User: The target is a DUF2782 domain-containing protein from Salinicola: MARWPRTTLLLTVLLIGGLSLPAFGQSAVQPRITSQQDDQRTIDEYRVNGKLYAIRIAPNDGKAYFLYDDNGDGDFKRIDAPSVPVPDWVQND

The starting design is a 64-residue minibinder: QSHNESNFDENEDAMEYFLRLVKELKKNGGQSSEKIIKKIAQLLSKMSPEDRKFYLEIKRRILQ

Predicted starting complex, target first:
């Protein structure tokens, strides 16, 4: 009575693991980012559902920062951080 | 209320002051727009032409 049922499972797991799929389960909304440059800085506009919620300012010779509208009333605040979250108010459309 | 709501604070960054003015412009519609636009123009007059263009582009994007 020879029983080797595990080889089929190992091959299946190795094949799936070999593909190493990225985290496809992420359901986070992806912003549309539009980049523009002038002579002194890069300007990145962050939109979801056509709504502008953040502007990243990246000076050529300085640290990048964000202008961020956390509640959708046009009150963009300066945030000195490497990233900002997608706010709820753009996701409700 | 003892705050200087419409005055430029010495410790306030020009971008932060500009953003407050643009917020007031958007919030109040056209009712006090001319006064706010004059304050924006005064702020921008202290900047280089390149910086003025940059700030105006930011205003345009926020107000669209």
């Amino acid at each position: 009575m020879a029983r080797w049922p595990r080889t089929t499972l190992l091959l299946t797991v190795l094949l799936i693991g070999g593909l190493s799929l990225p985290a496809f389960g992420q359901s986070a909304v992806q912003p549309r980012i539009t980049s523009q440059q002038d002579d002194q800085r890069t300007i990145d506009e962050y939109r979801v559902n056509g709504k502008l919620y953040a502007i990243r300012i990246a000076p050529n010779d300085g640290k990048a920062y964000f202008l961020y509208d956390d509640n959708g009333d046009g009150d963009f605040k300066r945030i000195d951080a490497p990233s900002v979250p997608v706010p709820d108010w753009v996701q409700n459309d | 209320q003892s705050h200087n709501e419409s005055n430029f604070d010495e410790n306030e960054d020009a971008m932060e002051y500009f953003l407050r003015l643009v917020k007031e412009l958007k919030k109040n519609g056209g009712q006090s727009s001319e006064k706010i636009i004059k304050k924006i123009a005064q702020l921008l007059s202290k900047m280089s032409p390149e910086d003025r263009k940059f700030y105006l582009e930011i205003k345009r994007r926020i107000l669209q």

How does it sit?

Reply: All structures and binding changes here come from a prediction model, with nothing measured in the lab. Binder helices 2 and 4 lie against the target's strands and a neighboring loop. The binder's M15, L19, F54, I58 and I62 cover a hydrophobic patch formed by target I43, I55, I57, L67 and F76. Around it, binder D13, K23, D51 and R61 form salt bridges with target R78, D75, R41 and E45, respectively.

Each step mutates the parent sequence, meaning the best design so far.

User: What happens with F to Y at position 54, I to W at position 58 and R to N at position 61?

Reply: The design ranks far worse, with no reliable placement on the target. All three sit on helix 4, where F54 touches target R41, I43 and I57, and I58 touches target I55 and L67. A hydroxyl and a bulky ring may fit that patch poorly, while N61 lacks the charge to pair with target E45.

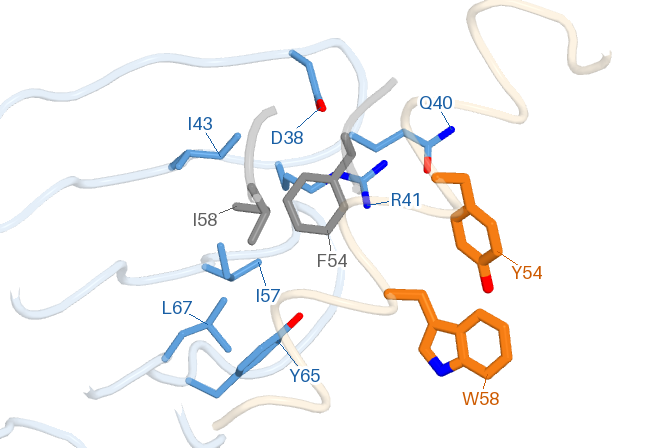
F to Y at position 54 and I to W at position 58 (old side chains gray, new orange), overlaid on the parent pose near target I43, I57 and L67 (blue). The close-ups each come from a single predicted structure, whose polar contacts are dashed; the text goes by what most predictions agree on, which may be fewer bonds.

User: And K to R at position 23, F to Y at position 54 and I to N at position 62?

Reply: The modelled interface deteriorates sharply, and the pose is uncertain. Binder I62 normally rests against target F76, a ring that polar asparagine probably suits less well, though the other mutations may contribute.

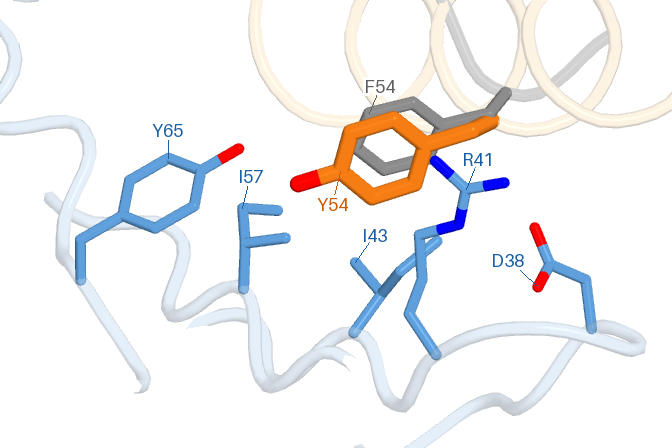
F to Y at position 54, overlaid on the parent pose beside target R41, I43 and I57.

User: What about E to Y at position 16, F to L at position 54 and I to L at position 58?

Reply: These are predicted to destabilize the complex greatly, and no dependable pose emerges. Both leucines keep helix 4 greasy, so shape may matter too, unless tyrosine near target R78 is responsible.

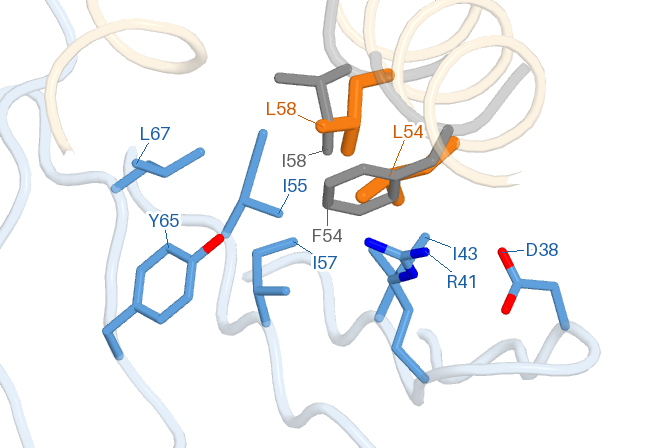
F to L at position 54 and I to L at position 58, with target I43, I55, I57 and L67.

User: How about E to W at position 16, D to E at position 51 and R to Y at position 61?

Reply: This ranks far worse, without a trustworthy pose. Tyrosine cannot replace the salt bridge to target E45, and the longer acid at 51 may meet target R41 differently.

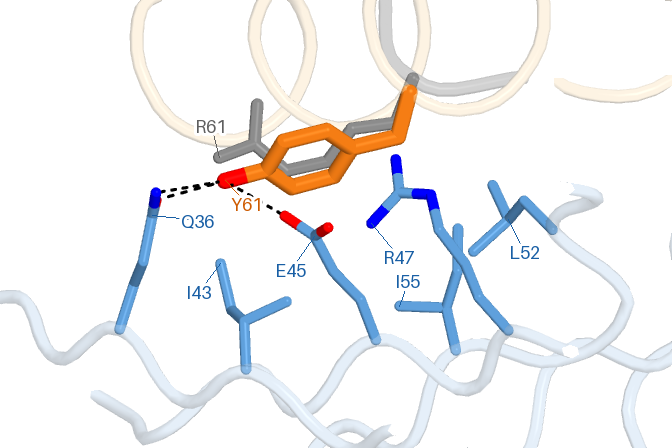
R to Y at position 61, near target Q36 and E45.

User: What follows from K to E at position 23, F to V at position 54 and R to F at position 61?

Reply: The modelled interface deteriorates severely, leaving the placement unresolved. Plausibly, E23 repels target D75, valine covers too little of the patch, and phenylalanine leaves target E45 unpaired.

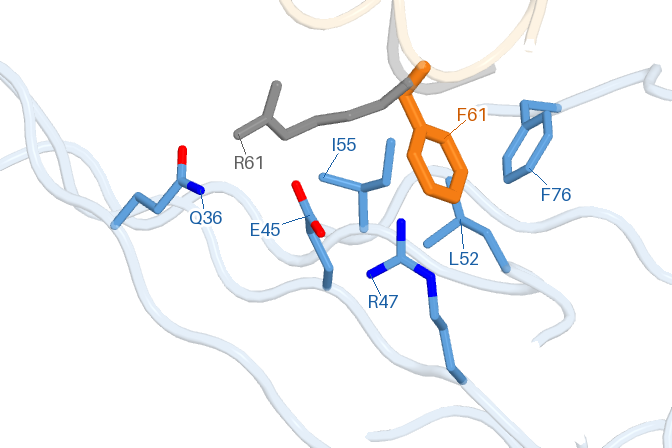
R to F at position 61, overlaid on the parent pose near target Q36, E45 and I55.

User: And E to V at position 16, E to D at position 50 and R to N at position 61?

Reply: The variant ranks far worse and has no convincing pose. Binder E16 and E50 only graze the target, so suspicion falls on losing R61, which hydrogen-bonds to target Q36 and pairs with target E45.

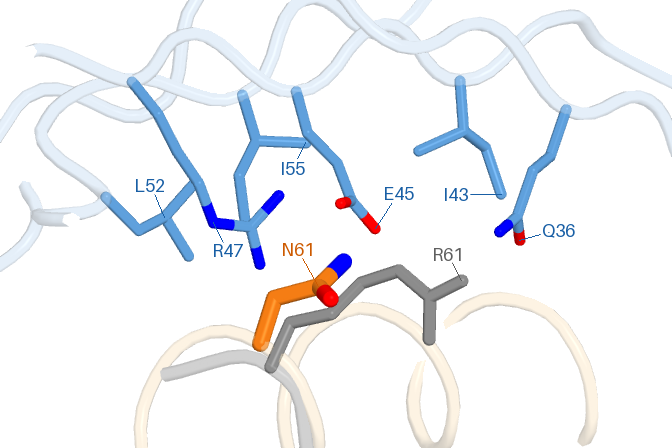
R to N at position 61, overlaid on the parent pose beside target Q36 and E45.

User: What about D to A at position 9, N to D at position 11 and S to A at position 45?

Reply: This step ranks worse. These positions, in helix 1, a loop and helix 3, have no persistent target contact before or after, so contacts do not explain it.

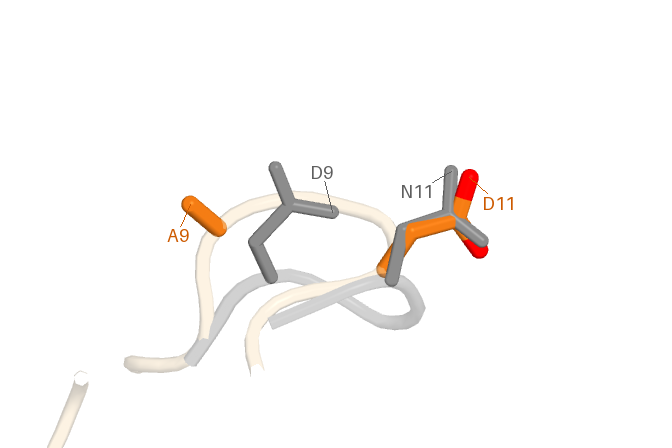
D to A at position 9 and N to D at position 11, with no target residue close enough to draw.

User: How do F to Y at position 8, E to N at position 16 and Y to F at position 55 fare?

Reply: The modelled interface deteriorates. Binder positions 8 and 55 stay off the target, 16 still brushes target R78, and binder E50 gains packing against target Q40. None of that explains the decline.

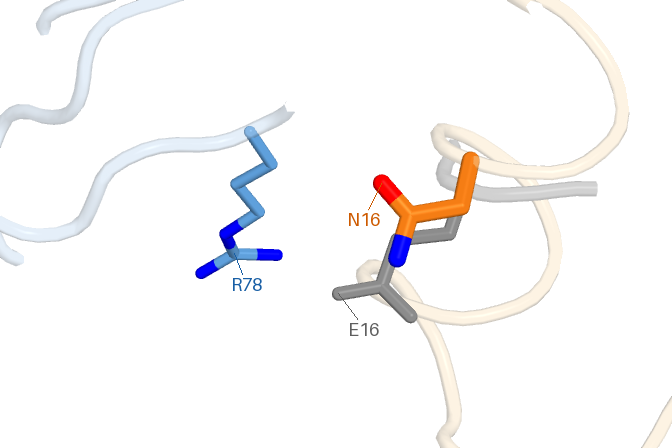
E to N at position 16, beside target R78.

User: And K to H at position 26, F to W at position 54 and R to F at position 61?

Reply: They are predicted to destabilize the complex strongly, with no clear docking position. Binder K26 normally lies against target G74, which histidine may not reach. Tryptophan may crowd the patch, and position 61 again loses its charge.

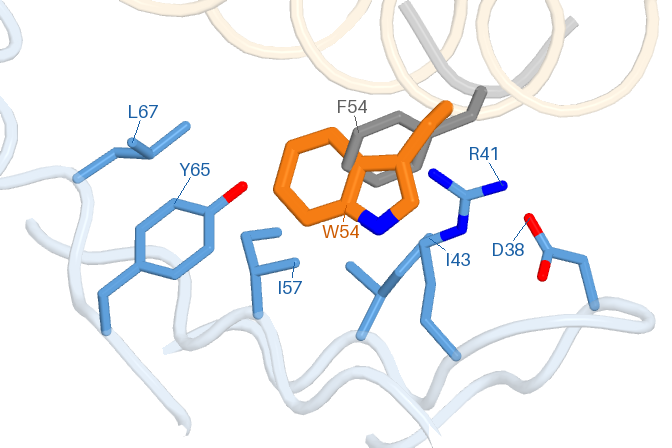
F to W at position 54, overlaid on the parent pose near target R41, I43 and I57.

User: What about E to W at position 16, L to F at position 19 and E to W at position 50?

Reply: The design ranks far worse and cannot be placed reliably. Binder L19 nestles against target L67, F76 and K77, where a ring may not fit. The two tryptophans also add bulk at the rim.

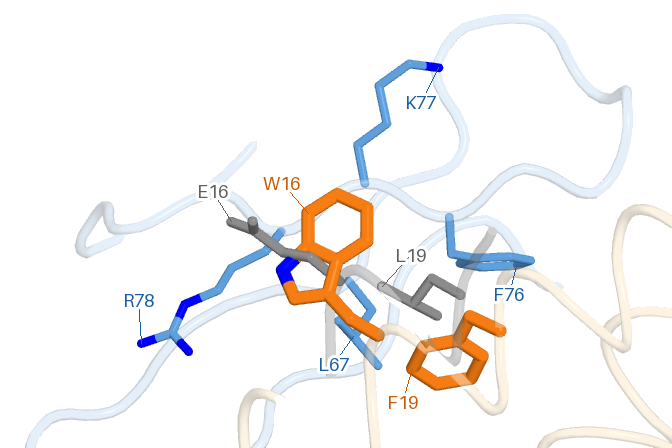
L to F at position 19 and E to W at position 16, with target L67, F76, K77 and R78.

User: How about K to R at position 23, E to H at position 50 and I to V at position 58?

Reply: The modelled interface deteriorates greatly, and the pose is unsettled. Arginine keeps the charge facing target D75 but changes its geometry, while valine may leave a gap over target I55 and L67. Neither effect is isolated.

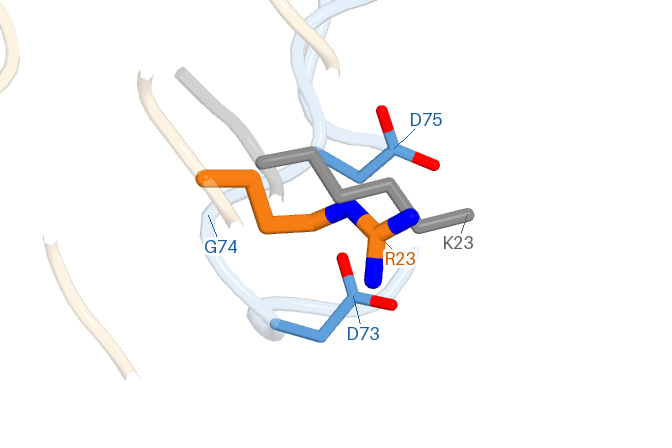
K to R at position 23, near target D73, G74 and D75.

User: And E to Q at position 10, K to R at position 26 and R to K at position 61?

Reply: This ranks far better and becomes the parent sequence. Binder R26 keeps the packing against target G74 and adds a hydrogen bond to its backbone. K61 retains the hydrogen bond to target Q36 and salt bridge to target E45, and also touches target I55. Q10 has no lasting contact. Slimmer lysine may fit the strands better, but the three mutations share the credit.

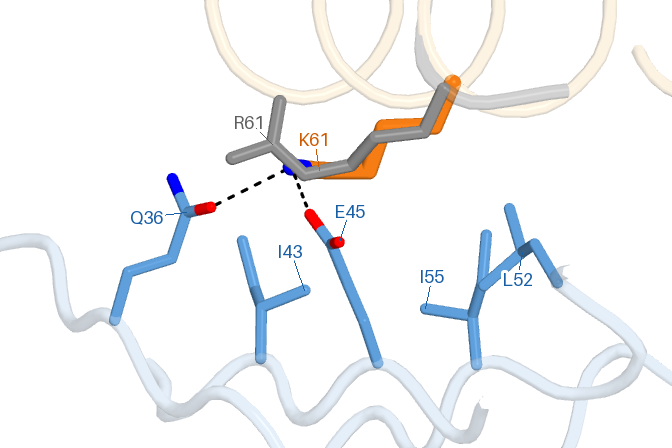
R to K at position 61, with target Q36, E45 and I55.

User: What happens with D to K at position 13, E to D at position 57 and K to R at position 61?

Reply: They are predicted to destabilize the complex greatly. Position 13 loses its salt bridge to target R78, position 57 loses a glancing contact with target Q36, and binder E12 now lies near the like-charged target D80. R61 keeps lysine's contacts, so the altered charge pairing on helix 2 is a plausible cause.

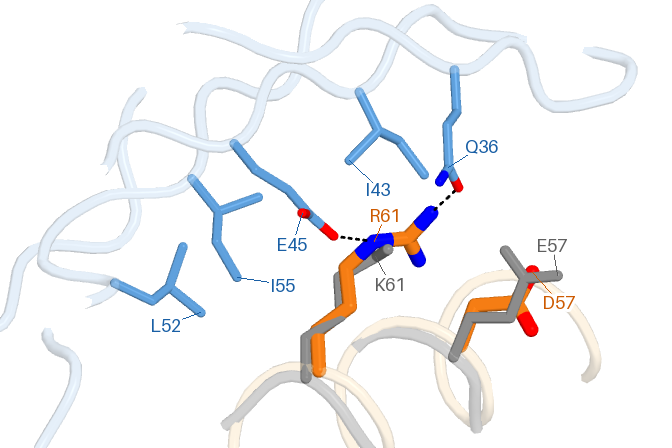
K to R at position 61 and E to D at position 57, near target Q36, E45 and I55.

User: What about D to Y at position 13, E to Y at position 16 and F to Y at position 54?

Reply: It ranks far worse, with no credible pose. Both acids beside target R78 disappear, probably weakening the predicted attraction, and position 54 again brings a hydroxyl to the patch.

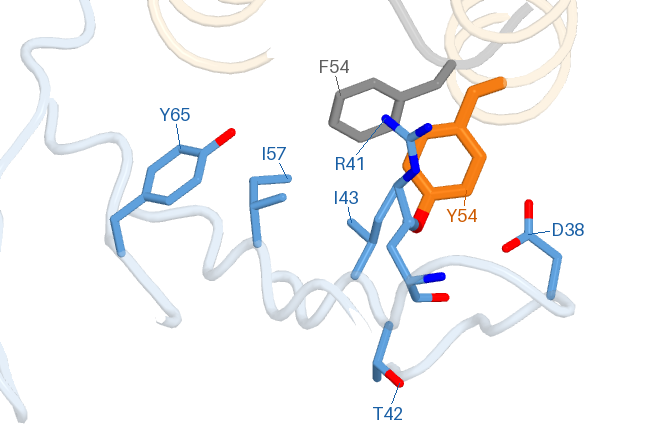
F to Y at position 54, beside target R41, I43 and I57.

User: And L to V at position 19, F to Y at position 54 and Q to N at position 64?

Reply: The modelled interface deteriorates steeply, and placement is doubtful. The terminal Q64 only skims target R47, so a shortened side chain at 19 or the tyrosine seems a likelier cause.

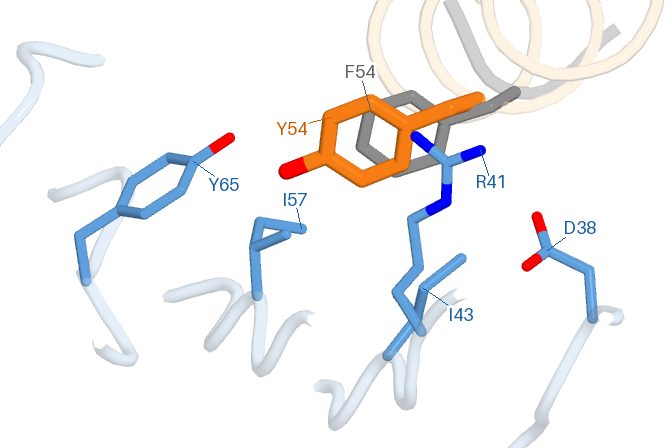
F to Y at position 54, overlaid on the parent pose with target R41, I43 and I57.

User: How do D to V at position 13, L to I at position 44 and K to R at position 61 fare?

Reply: This step ranks worse. Valine gives up the salt bridge to target R78, while R61 holds target E45 but loses target Q36 and I55. Either loss could matter. Position 44, in helix 3, stays out of the interface.

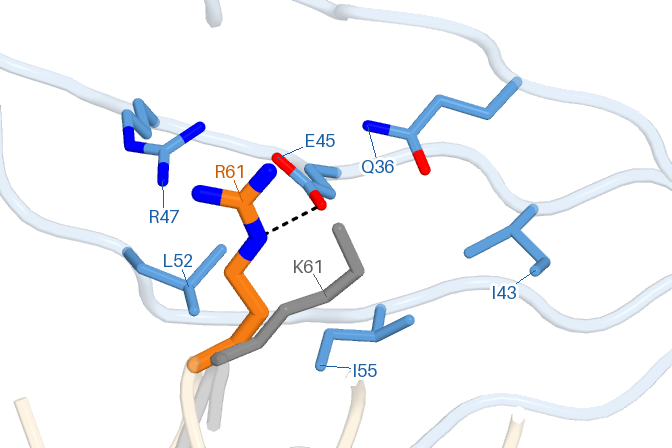
K to R at position 61, near target Q36, E45 and I55.

User: What about M to L at position 15, K to H at position 23 and Q to Y at position 64?

Reply: These are predicted to destabilize the complex. Position 15 shifts from target L67 to Y65, and H23 touches target D73 and D75 without a salt bridge. Binder L19 loses target K77, and position 64 leaves target R47. Helix 2 seems less well seated.

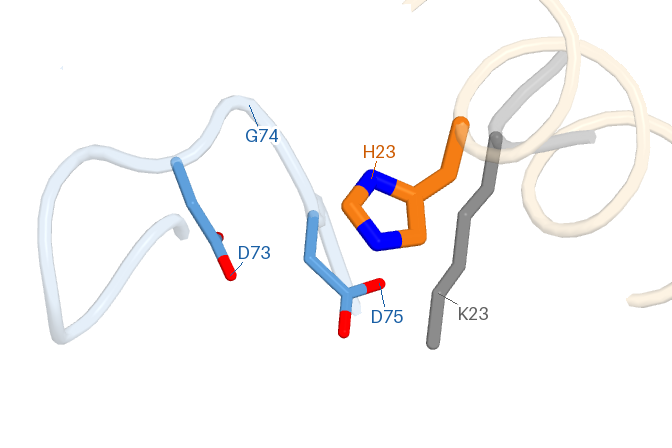
K to H at position 23, beside target D73, G74 and D75.

User: How about E to D at position 16, R to Y at position 26 and I to A at position 58?

Reply: The design ranks far worse and adopts a different pose. Positions 16 and 26 lose target R78 and G74, respectively, while position 58 trades target I55 and L67 for Q36. Alanine is probably too small to anchor helix 4, though all three may contribute.

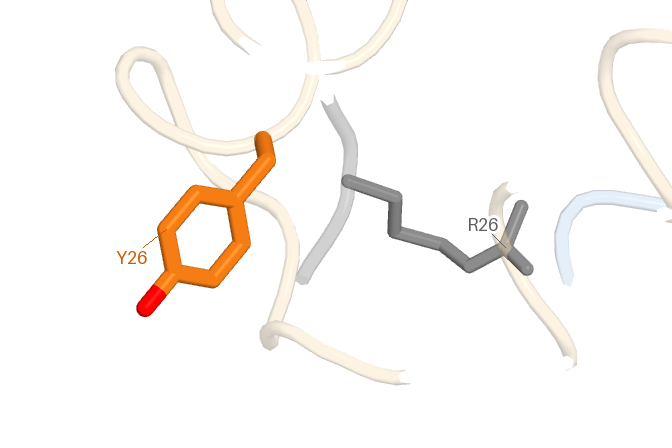
R to Y at position 26, with the old binder overlaid on the new pose and no target residue close enough to draw.

User: And D to A at position 9, E to P at position 12 and E to D at position 57?

Reply: The modelled interface improves, and all three are kept. P12, early in helix 2, rests against target R78, whereas glutamate had no stable contact. Proline often suits a helix's first turn, and here it may also ease repulsion from target D80. A9 stays off the target, and D57 still grazes target Q36. Both also occur in variants that rank worse, which points to proline without proving it.

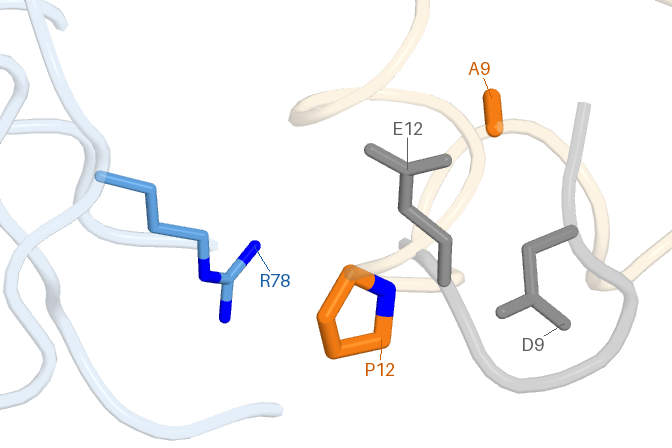
E to P at position 12 and D to A at position 9, with target R78 and the old binder overlaid on the new pose.

User: Which design is best overall?

Reply: That one, which ranks far better than the start and has a confidently predicted interface: QSHNESNFAQNPDAMEYFLRLVKELRKNGGQSSEKIIKKIAQLLSKMSPEDRKFYLDIKRKILQ

It carries A9, Q10, P12, R26, D57 and K61. In its model, Q10 hydrogen-bonds to target D61, while the R26 hydrogen bond and D13 salt bridge no longer appear.

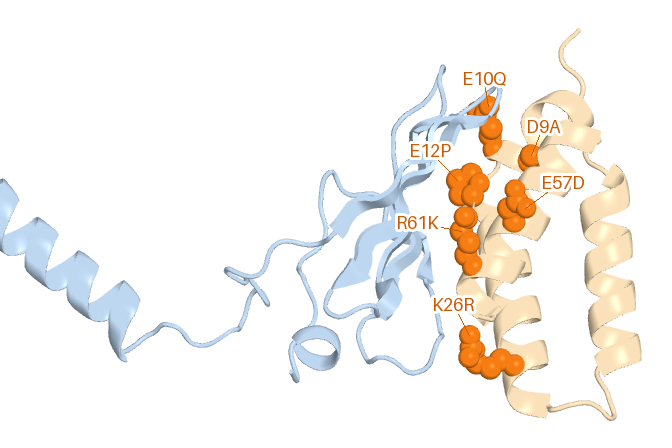
The whole final complex, with the target pale blue, the binder pale orange and side chains that differ from the start as orange spheres.

User: What does this target want from a binder?

Reply: The predictions favor a closely fitted hydrophobic center: binder M15 and L19 over target L67, F54 over target I43 and I57, I58 over target I55 and L67, and I62 against target F76.

Around it, they favor complementary charges, with binder K23 facing target D75, D51 facing target R41, and K61 reaching target E45 and Q36. The best design also sets R26 against target G74, and P12 and E16 against target R78.

They disfavor resizing the central side chains or making them polar, removing positive charge at 23 or 61, and adding aromatics at the rim. Every step combines mutations, so each single-position preference remains an inference.